# Antibody mutations against a PadR family regulator

The target is a bacterial PadR family transcriptional regulator.

Target sequence: MIVENTQTQMRKGILEYCILSIIAKGETYASDIIAELKKAQLLVVEGTLYPLLTRLKNNGLLTYNWVESTSGPPRKYYILADEGKKVLEQLDKTWTELEFAVHTAIGNRNKPDEPEANNEKNQPEI

Starting antibody Fv, with each chain numbered sequentially: VH: EVQLQESGAELMKPGASVKISCKATGYTFTEAMMEWIKQRPGHSLEWIGEIEPLYNEAYYNEKVKGKVTFTADASSNTAYMQLSSLTSEDSAVYYCARSQDYFGYWGQGTTLTVSS VL: DIELTQSPATLSVTPGDSVSLSCRASQSTNAPVHWYQQKSHESPRLLIKYTSTLESGIPSRFSGSGSGTDFTLSINSVETEDFGVYFCQQEYKNVYTFGGGTKLDIK

Modelled complex:
Amino acid sequence: MIVENTQTQMRKGILEYCILSIIAKGETYASDIIAELKKAQLLVVEGTLYPLLTRLKNNGLLTYNWVESTSGPPRKYYILADEGKKVLEQLDKTWTELEFAVHTAIGNRNKPDEPEANNEKNQPEI
Amino acid sequence: EVQLQESGAELMKPGASVKISCKATGYTFTEAMMEWIKQRPGHSLEWIGEIEPLYNEAYYNEKVKGKVTFTADASSNTAYMQLSSLTSEDSAVYYCARSQDYFGYWGQGTTLTVSS
Amino acid sequence: DIELTQSPATLSVTPGDSVSLSCRASQSTNAPVHWYQQKSHESPRLLIKYTSTLESGIPSRFSGSGSGTDFTLSINSVETEDFGVYFCQQEYKNVYTFGGGTKLDIK
Repeated sequence: MIVENTQTQMRKGILEYCILSIIAKGETYASDIIAELKKAQLLVVEGTLYPLLTRLKNNGLLTYNWVESTSGPPRKYYILADEGKKVLEQLDKTWTELEFAVHTAIGNRNKPDEPEANNEKNQPEI
Repeated sequence: EVQLQESGAELMKPGASVKISCKATGYTFTEAMMEWIKQRPGHSLEWIGEIEPLYNEAYYNEKVKGKVTFTADASSNTAYMQLSSLTSEDSAVYYCARSQDYFGYWGQGTTLTVSS
Repeated sequence: DIELTQSPATLSVTPGDSVSLSCRASQSTNAPVHWYQQKSHESPRLLIKYTSTLESGIPSRFSGSGSGTDFTLSINSVETEDFGVYFCQQEYKNVYTFGGGTKLDIK
């Protein structure tokens, strides 16, 4: 319960960031987005994706067009809105900063007595 | 089996507030939006808005802004709609519904009667 | 916002008749239309999704068609269980709109 809640909170914003990135690359239908998220081992089921896409749409970060299909129902073709492009650029920066901060904080606590841990301590005091 | 169970009928006085619940079973609560729909006697269906249950974020029809508040409790799989400052215009049946692009599953409806 | 106009408001038929119910959107959005049946004292029930896709468990005498601004629900050989009110619905820019309804009555 506590572990599952914590995992959900950690993934929340990362999934939205990944979704925006996938749409920016040209993966525009929900099935394509699901395929890319599965490839990244984010384990998203299709039902979980719809609320996230709706949230991003409601906040003005993406939009969509309906595209007719000759072999089935029409499908949504997702597009980043201008605000979504701006947010994605800022999220790229935020992710870089967060990745660095987290790695700095946790270090190599699982690796005992490695010489490359010493590399950072061997930085001359000068 | 997907089921949406709403709270029971309410008889209220003008100016009061009421909170209607919708308990979801048969699916993962955070995997779909929850919609709220109003139907006054002899009138059509009116979409009130939706709650996104993972972020607990509500989005309202512009026509009802300030009248309703949506919340969700993922630990109990329950969505809530609170109506404030009740008037006779709020007398209606209120449905919760699960959506994707359409409303595939509906609650049984909650009848709200506002009378002096 | 989109407005959906359903016509006729009431349609009186004899069981066995075939009927068409109209839903007209105020503007074309390429969005599909979904259709619901509501019987007296019941919740609405989804019949047709994405304009023409029959929902599981719905009899094949129901069908949907249309595009642009003009959409149609057809019932081939109406049965007594089909009497009730029919609503169309469309989503556009995250606003859900219902038509005013068509009441299907026994003649």

All structures and effects described here come from computational predictions of the binding interface, not from measurements.

## Trial 1

What does leucine in place of heavy Glu31, in CDR-H1, do to the starting design?

Predicted affinity is essentially unchanged, so the starting design remains the reference. Glutamate rests against target Gly47 and hydrogen-bonds to Thr48, whereas leucine lies against target Val45 and Thr48. The new nonpolar contact may roughly offset the lost bond.

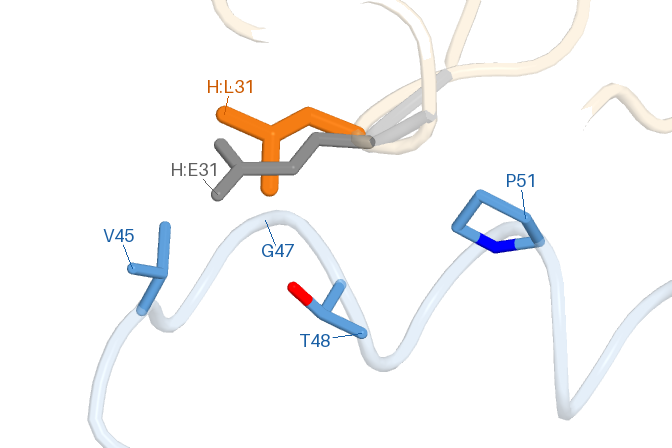
Leucine (orange) in place of heavy Glu31 (gray), with target Val45, Gly47, Thr48 and Pro51 (blue). Only one of the repeated predictions is pictured each time, with dashes for its possible hydrogen bonds; the discussion ignores those that don't recur across predictions.

## Trial 2

What follows from glutamate in place of heavy Tyr55 (CDR-H2), together with phenylalanine in place of light Tyr50 (CDR-L2)?

The pair is predicted to improve binding and becomes the reference. Heavy Tyr55 touches target Lys12, Glu16 and Arg55, hydrogen-bonding to the Lys12 backbone and to Glu16. Glutamate keeps only the Arg55 contact, where its negative charge may be welcome. Light Phe50 meets target Trp66 and Pro73 just as tyrosine does.

Nearby, the salt bridge to target Arg55 passes from heavy Glu57 to heavy Glu52, and heavy Asp101 gains contact and a hydrogen bond with target Tyr50. Neither mutation can be credited alone.

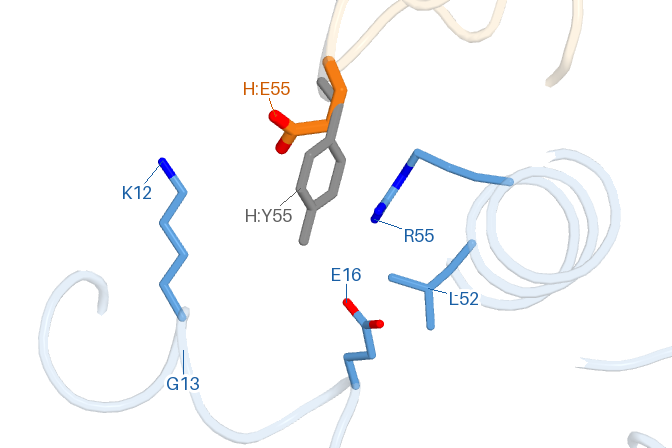
Glutamate in place of heavy Tyr55, with target Lys12, Gly13, Glu16, Leu52 and Arg55.

## Trial 3

How does tyrosine fare in place of heavy Glu50, in CDR-H2?

Predicted affinity decreases, and the mutation is dropped. Tyrosine preserves the hydrogen bond to target Asn58 and adds contact with Thr54, while heavy Glu55 gains a salt bridge to target Lys12. However, heavy Glu52 loses contact with target Arg55, and the hydrogen bonds from heavy Glu57 to target Asn59 and heavy Asp101 to target Tyr50 disappear. The bulky ring may unsettle its neighbors along this target helix.

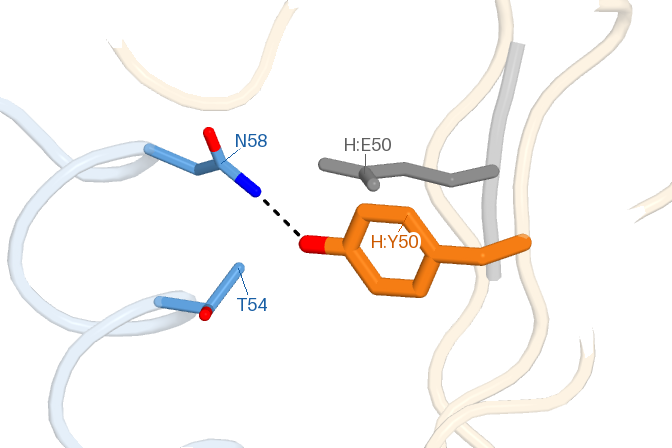
Tyrosine in place of heavy Glu50, with target Thr54 and Asn58.

## Trial 4

What happens with phenylalanine in place of heavy Tyr59, in CDR-H2?

Predicted affinity increases, making this the new reference. Tyrosine touches target Asn58 and hydrogen-bonds to Asn59. Phenylalanine cannot form that bond, but its ring lies across target Arg55, Asn58 and Asn59. In this setting, broader contact with the helix seems to outweigh the missing hydroxyl.

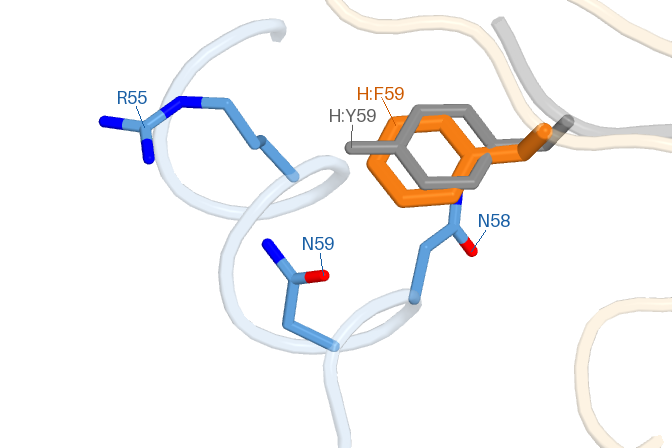
Phenylalanine in place of heavy Tyr59, with target Arg55, Asn58 and Asn59.

## Trial 5

What is the joint effect of asparagine in place of heavy Thr30 (CDR-H1), aspartate in place of heavy Leu54 and isoleucine in place of heavy Phe59 (both CDR-H2)?

The set is predicted to impair binding and is not kept. Heavy position 30 only grazes target Thr48 and Pro51 either way. Heavy Leu54 has no stable partner, whereas aspartate forms a salt bridge to target Lys12, as heavy Glu55 now does too.

Against those gains, heavy Ile59 retains only target Asn58, and heavy Glu52 loses both its contact with target Pro51 and its salt bridge to Arg55. Pairing with Lys12 apparently does not repay these losses.

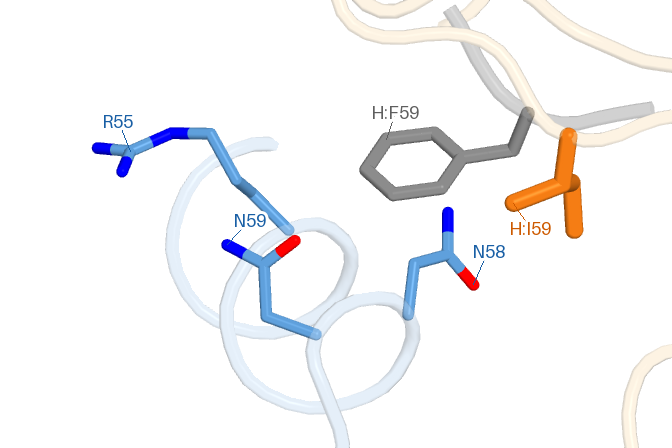
Isoleucine in place of heavy Phe59, with target Arg55, Asn58 and Asn59.

## Trial 6

What results from isoleucine in place of heavy Met33 (CDR-H1), tyrosine in place of heavy Phe59 (CDR-H2) and aspartate in place of light Ala31 (CDR-L1)?

Predicted affinity increases, and all three mutations enter the reference. Heavy Ile33 keeps methionine's contacts with target Pro51 and Thr54 and adds Tyr50, a largely nonpolar patch suited to a branched hydrocarbon. Light Asp31 stays against target Trp66 and adds a hydrogen bond, which alanine's side chain cannot make. Light Glu91 also settles against target Tyr64.

The restored heavy Tyr59 touches only target Asn58. Heavy Glu52 loses some contact with target Arg55, and light Pro32 leaves target Pro74. Since phenylalanine beats tyrosine in trial 4, the gain plausibly comes from the other mutations, though neither is isolated.

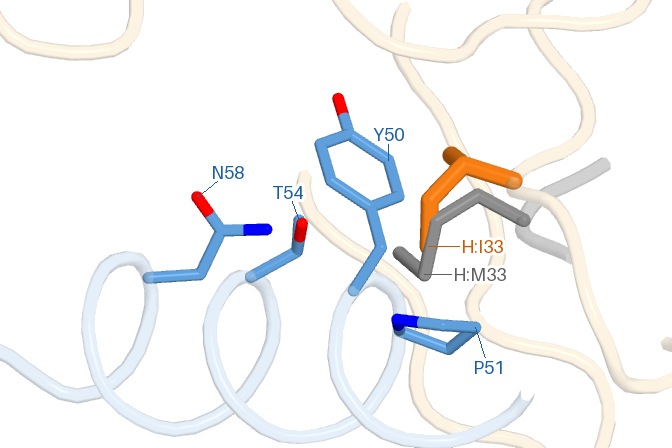
Isoleucine in place of heavy Met33, with target Tyr50, Pro51, Thr54 and Asn58.

## Trial 7

How does the design respond to tryptophan in place of heavy Asp101, in CDR-H3?

Predicted affinity decreases sharply, so aspartate stays. Aspartate touches target Trp66 and forms a salt bridge with Lys76, on a target strand. Tryptophan keeps the backbone hydrogen bond to target Tyr50 and lies against Tyr50, Trp66 and Lys76, but offers the lysine no countercharge. Added aromatic surface seems a poor substitute for the ion pair.

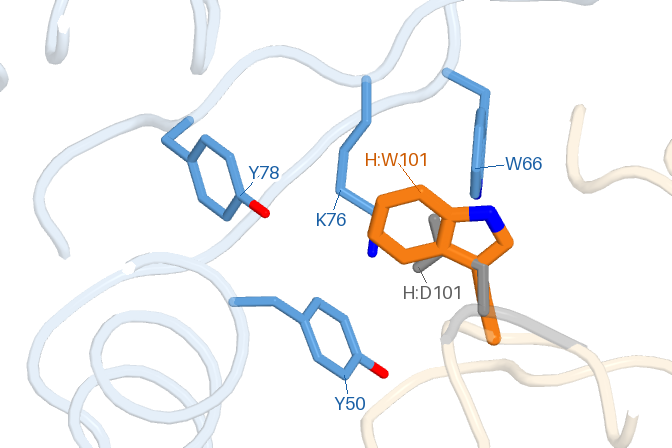
Tryptophan in place of heavy Asp101, with target Tyr50, Trp66, Lys76 and Tyr78.

## Trial 8

What comes of histidine in place of heavy Tyr59 (CDR-H2), tyrosine in place of light Asn30 (CDR-L1) and tryptophan in place of light Glu91 (CDR-L3)?

The combination is predicted to impair binding severely and is discarded. Heavy position 59 still touches target Asn58, and light position 30 still only brushes target Trp66. Light Trp91 lies against target Lys57 and Tyr64 but lacks glutamate's salt bridge to the former and hydrogen bond to the latter. Light Asn94 also loses its hold on target Lys57. Dismantling this polar network is the likeliest cause, although the mutations are not tested separately.

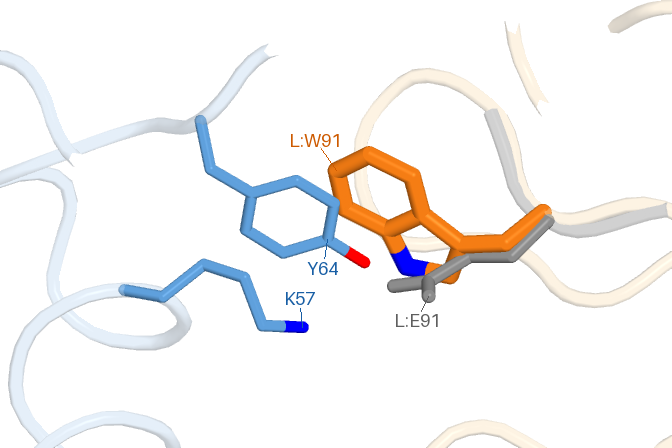
Tryptophan in place of light Glu91, with target Lys57 and Tyr64.

## Trial 9

What about valine in place of heavy Ile33 (CDR-H1), methionine in place of heavy Tyr59 (CDR-H2) and leucine in place of light Phe50 (CDR-L2)?

Predicted affinity holds about level, and the reference stands. Heavy Val33 covers the same target Tyr50, Pro51 and Thr54, and heavy Met59 still meets target Asn58. Light Leu50 keeps target Trp66 and Pro73 but misses Pro74. Meanwhile, heavy Leu54 reaches target Pro51 and Leu52, and heavy Glu52 regains contact with target Arg55. These sites appear to accept other nonpolar side chains, though gains could be masking losses.

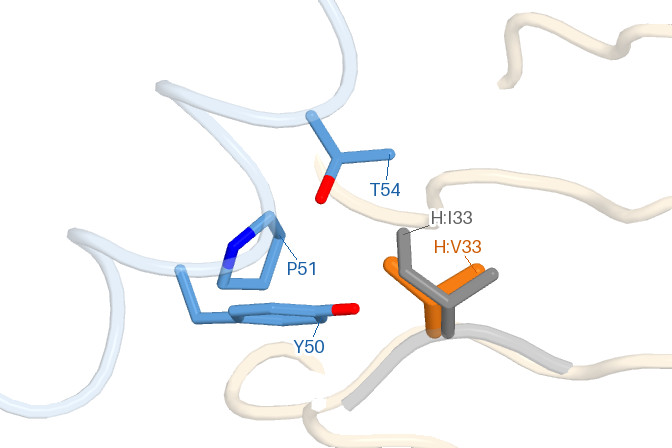
Valine in place of heavy Ile33, with target Tyr50, Pro51 and Thr54.

## Trial 10

What does glycine do in place of heavy Tyr59, in CDR-H2?

It is predicted to impair binding and is not adopted. Without a side chain, the position loses its contact with target Asn58. Heavy Glu57 also loses its hydrogen bond to target Asn59, and light Asn94 loses some contact with target Lys57. A substantial side chain here may both cover the helix and support neighboring residues.

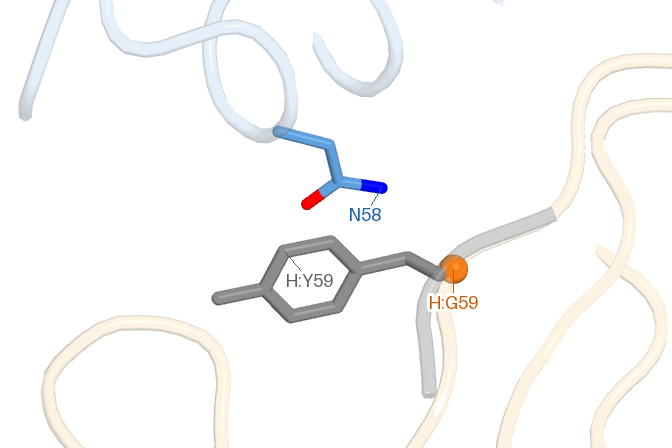
Glycine in place of heavy Tyr59, with target Asn58.

## Trial 11

What is the effect of isoleucine in place of heavy Asp101, in CDR-H3?

There is a large decrease in predicted affinity, and the reference is retained. Isoleucine preserves the backbone hydrogen bond to target Tyr50 and nestles against Tyr50 and Trp66, while heavy Glu52 gains contact with target Arg55. The link to target Lys76 is gone, however. As with tryptophan, leaving that lysine without a polar partner is the probable cost.

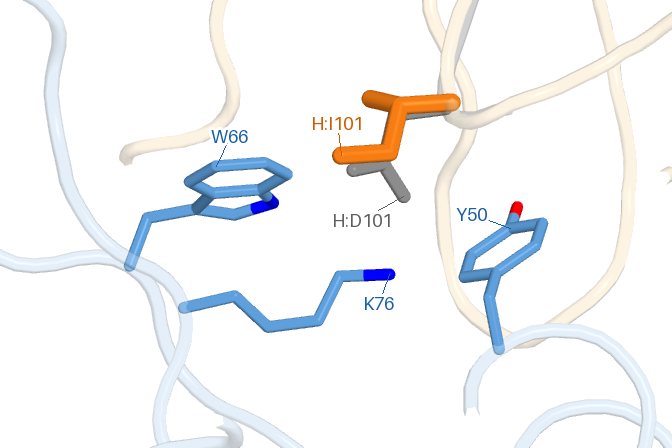
Isoleucine in place of heavy Asp101, with target Tyr50, Trp66 and Lys76.

## Trial 12

How do lysine in place of heavy Ser99 (CDR-H3) and arginine in place of light Pro32 (CDR-L1) fare together?

They are predicted to impair binding greatly, and both are dropped. In the reference, heavy Ser99 skims target Tyr50 and light Pro32 rests on target Trp66. The variant cannot be placed reliably on the target, so its contacts are unknown. Long, positive side chains might crowd the interface or be repelled by target Lys57 and Lys76, but this is conjecture.

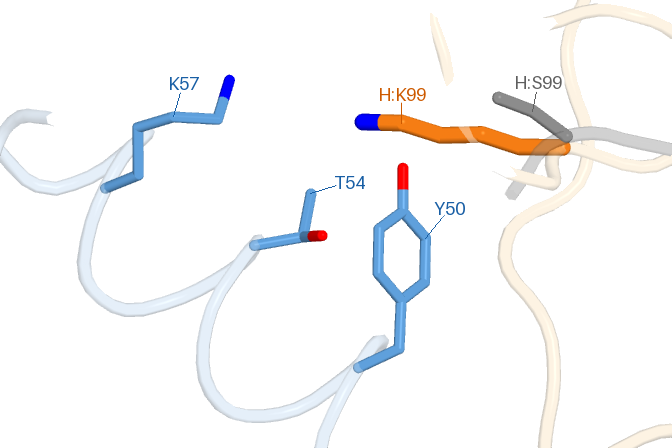
Lysine in place of heavy Ser99, overlaid on the reference pose, with target Tyr50, Thr54 and Lys57.

## Trial 13

What happens with serine in place of heavy Asp101, in CDR-H3?

Predicted affinity decreases, though less than with tryptophan or isoleucine, and aspartate is kept. Serine retains the backbone bond to target Tyr50 and the contact with Trp66, and exchanges the Lys76 salt bridge for a hydrogen bond. The series suggests that this lysine is best served by a negative charge, less well by a neutral polar group and poorly by a hydrophobic one.

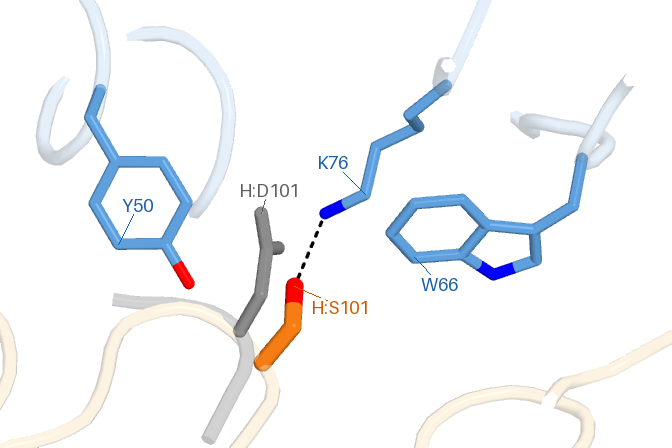
Serine in place of heavy Asp101, with target Tyr50, Trp66 and Lys76.

## Trial 14

What follows from isoleucine in place of heavy Thr30, arginine in place of heavy Glu31 (both CDR-H1) and tryptophan in place of light Phe50 (CDR-L2)?

Together they are predicted to impair binding, so none carries forward. Heavy Ile30 still grazes target Pro51 but no longer Thr48. Heavy Arg31 stays against target Gly47 and adds a hydrogen bond to the Glu46 backbone. Light Trp50 meets target Trp66, Pro73 and Pro74, as phenylalanine does. These contacts do not explain the decline.

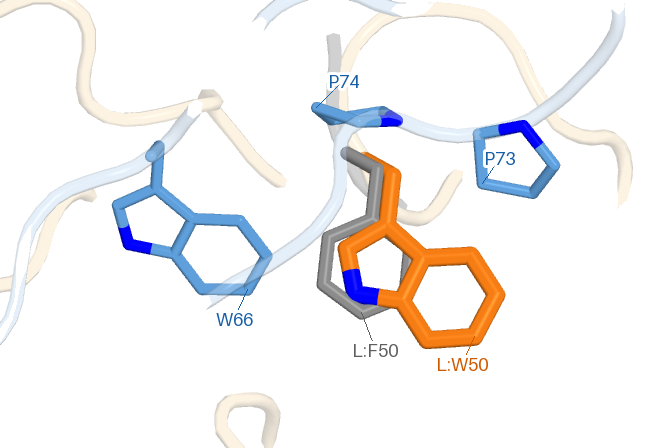
Tryptophan in place of light Phe50, with target Trp66, Pro73 and Pro74.

## Trial 15

What results from tryptophan in place of light Pro32 (CDR-L1) with asparagine in place of light Phe50 (CDR-L2)?

Predicted affinity decreases steeply, and the pair is set aside. Light Trp32 touches target Trp66 as proline does, but light Asn50 loses phenylalanine's contacts with target Trp66, Pro73 and Pro74. Light Asp31 also loses some contact with target Trp66, as does light Glu91 with target Tyr64. A small polar residue probably covers these rings poorly, and the bulky tryptophan may displace its neighbors.

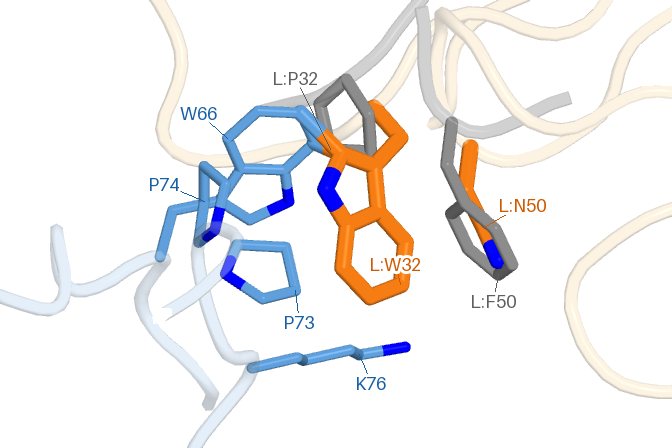
Tryptophan in place of light Pro32 and asparagine in place of light Phe50, with target Trp66, Pro73, Pro74 and Lys76.

## Trial 16

What is the effect of arginine in place of heavy Ile33 (CDR-H1) with isoleucine in place of heavy Glu50 (CDR-H2)?

The pair is predicted to impair binding severely, leaving the reference unchanged. No dependable arrangement of the complex emerges, so any explanation is tentative. Arginine would put a long, charged chain where heavy Ile33 covers target Tyr50, Pro51 and Thr54. Isoleucine's side chain could not reproduce the hydrogen bond from heavy Glu50 to target Asn58.

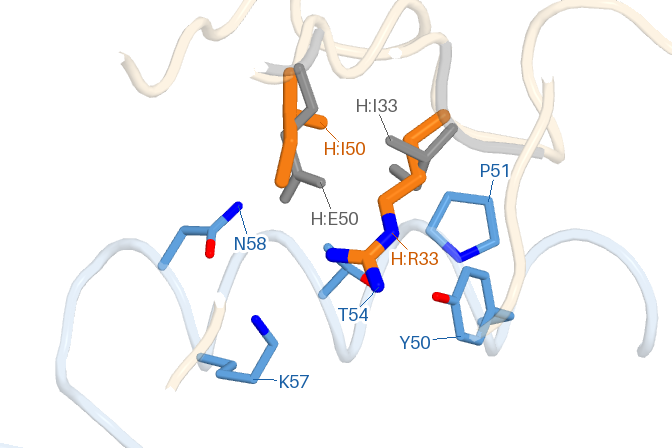
Arginine in place of heavy Ile33 and isoleucine in place of heavy Glu50, overlaid on the reference pose, with target Tyr50, Pro51, Thr54, Lys57 and Asn58.

## The final design

The best design overall comes from trial 6, with a confidently modelled interface and a large increase in predicted affinity over the start. It carries heavy Ile33 and Glu55 and light Asp31 and Phe50, while heavy position 59 has returned to tyrosine.

Final sequence: VH: EVQLQESGAELMKPGASVKISCKATGYTFTEAIMEWIKQRPGHSLEWIGEIEPLENEAYYNEKVKGKVTFTADASSNTAYMQLSSLTSEDSAVYYCARSQDYFGYWGQGTTLTVSS VL: DIELTQSPATLSVTPGDSVSLSCRASQSTNDPVHWYQQKSHESPRLLIKFTSTLESGIPSRFSGSGSGTDFTLSINSVETEDFGVYFCQQEYKNVYTFGGGTKLDIK

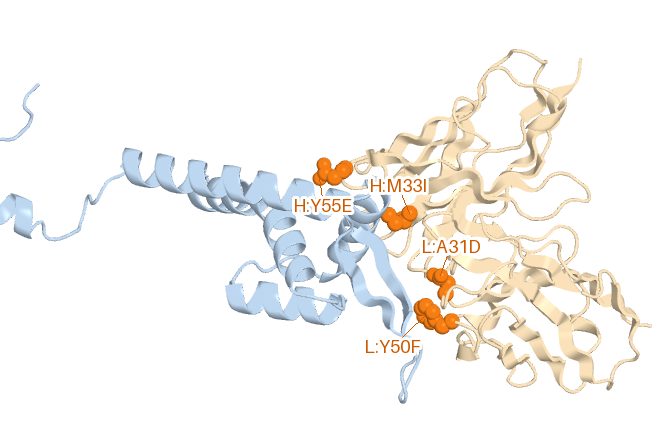
The final complex, with the target in pale blue, the binder in pale orange and side chains that differ from the start as orange spheres.

## What this target wants

The predictions favor acidic partners for the target's basic residues. The clearest case is heavy Asp101 with target Lys76. Light Glu91 with target Lys57 and Tyr64, and heavy Glu52 with target Arg55, fit the same pattern, with evidence only from combined mutations.

They also favor nonpolar cover on two patches: isoleucine or valine at heavy 33 over target Tyr50, Pro51 and Thr54, and phenylalanine or leucine at light 50 over target Trp66 and Pro73. Light Asp31 and Pro32 complete the contact around Trp66. Target Asn58 is well served by a hydrogen bond from heavy Glu50 and a sizable side chain, such as phenylalanine or tyrosine, at heavy 59.

The predictions argue against trading salt bridges for hydrophobic bulk, putting tyrosine at heavy 50 or leaving heavy 59 without a side chain. More tentatively, they disfavor a small polar residue at light 50, large residues at light 32, and long, positively charged side chains at heavy 33 or 99.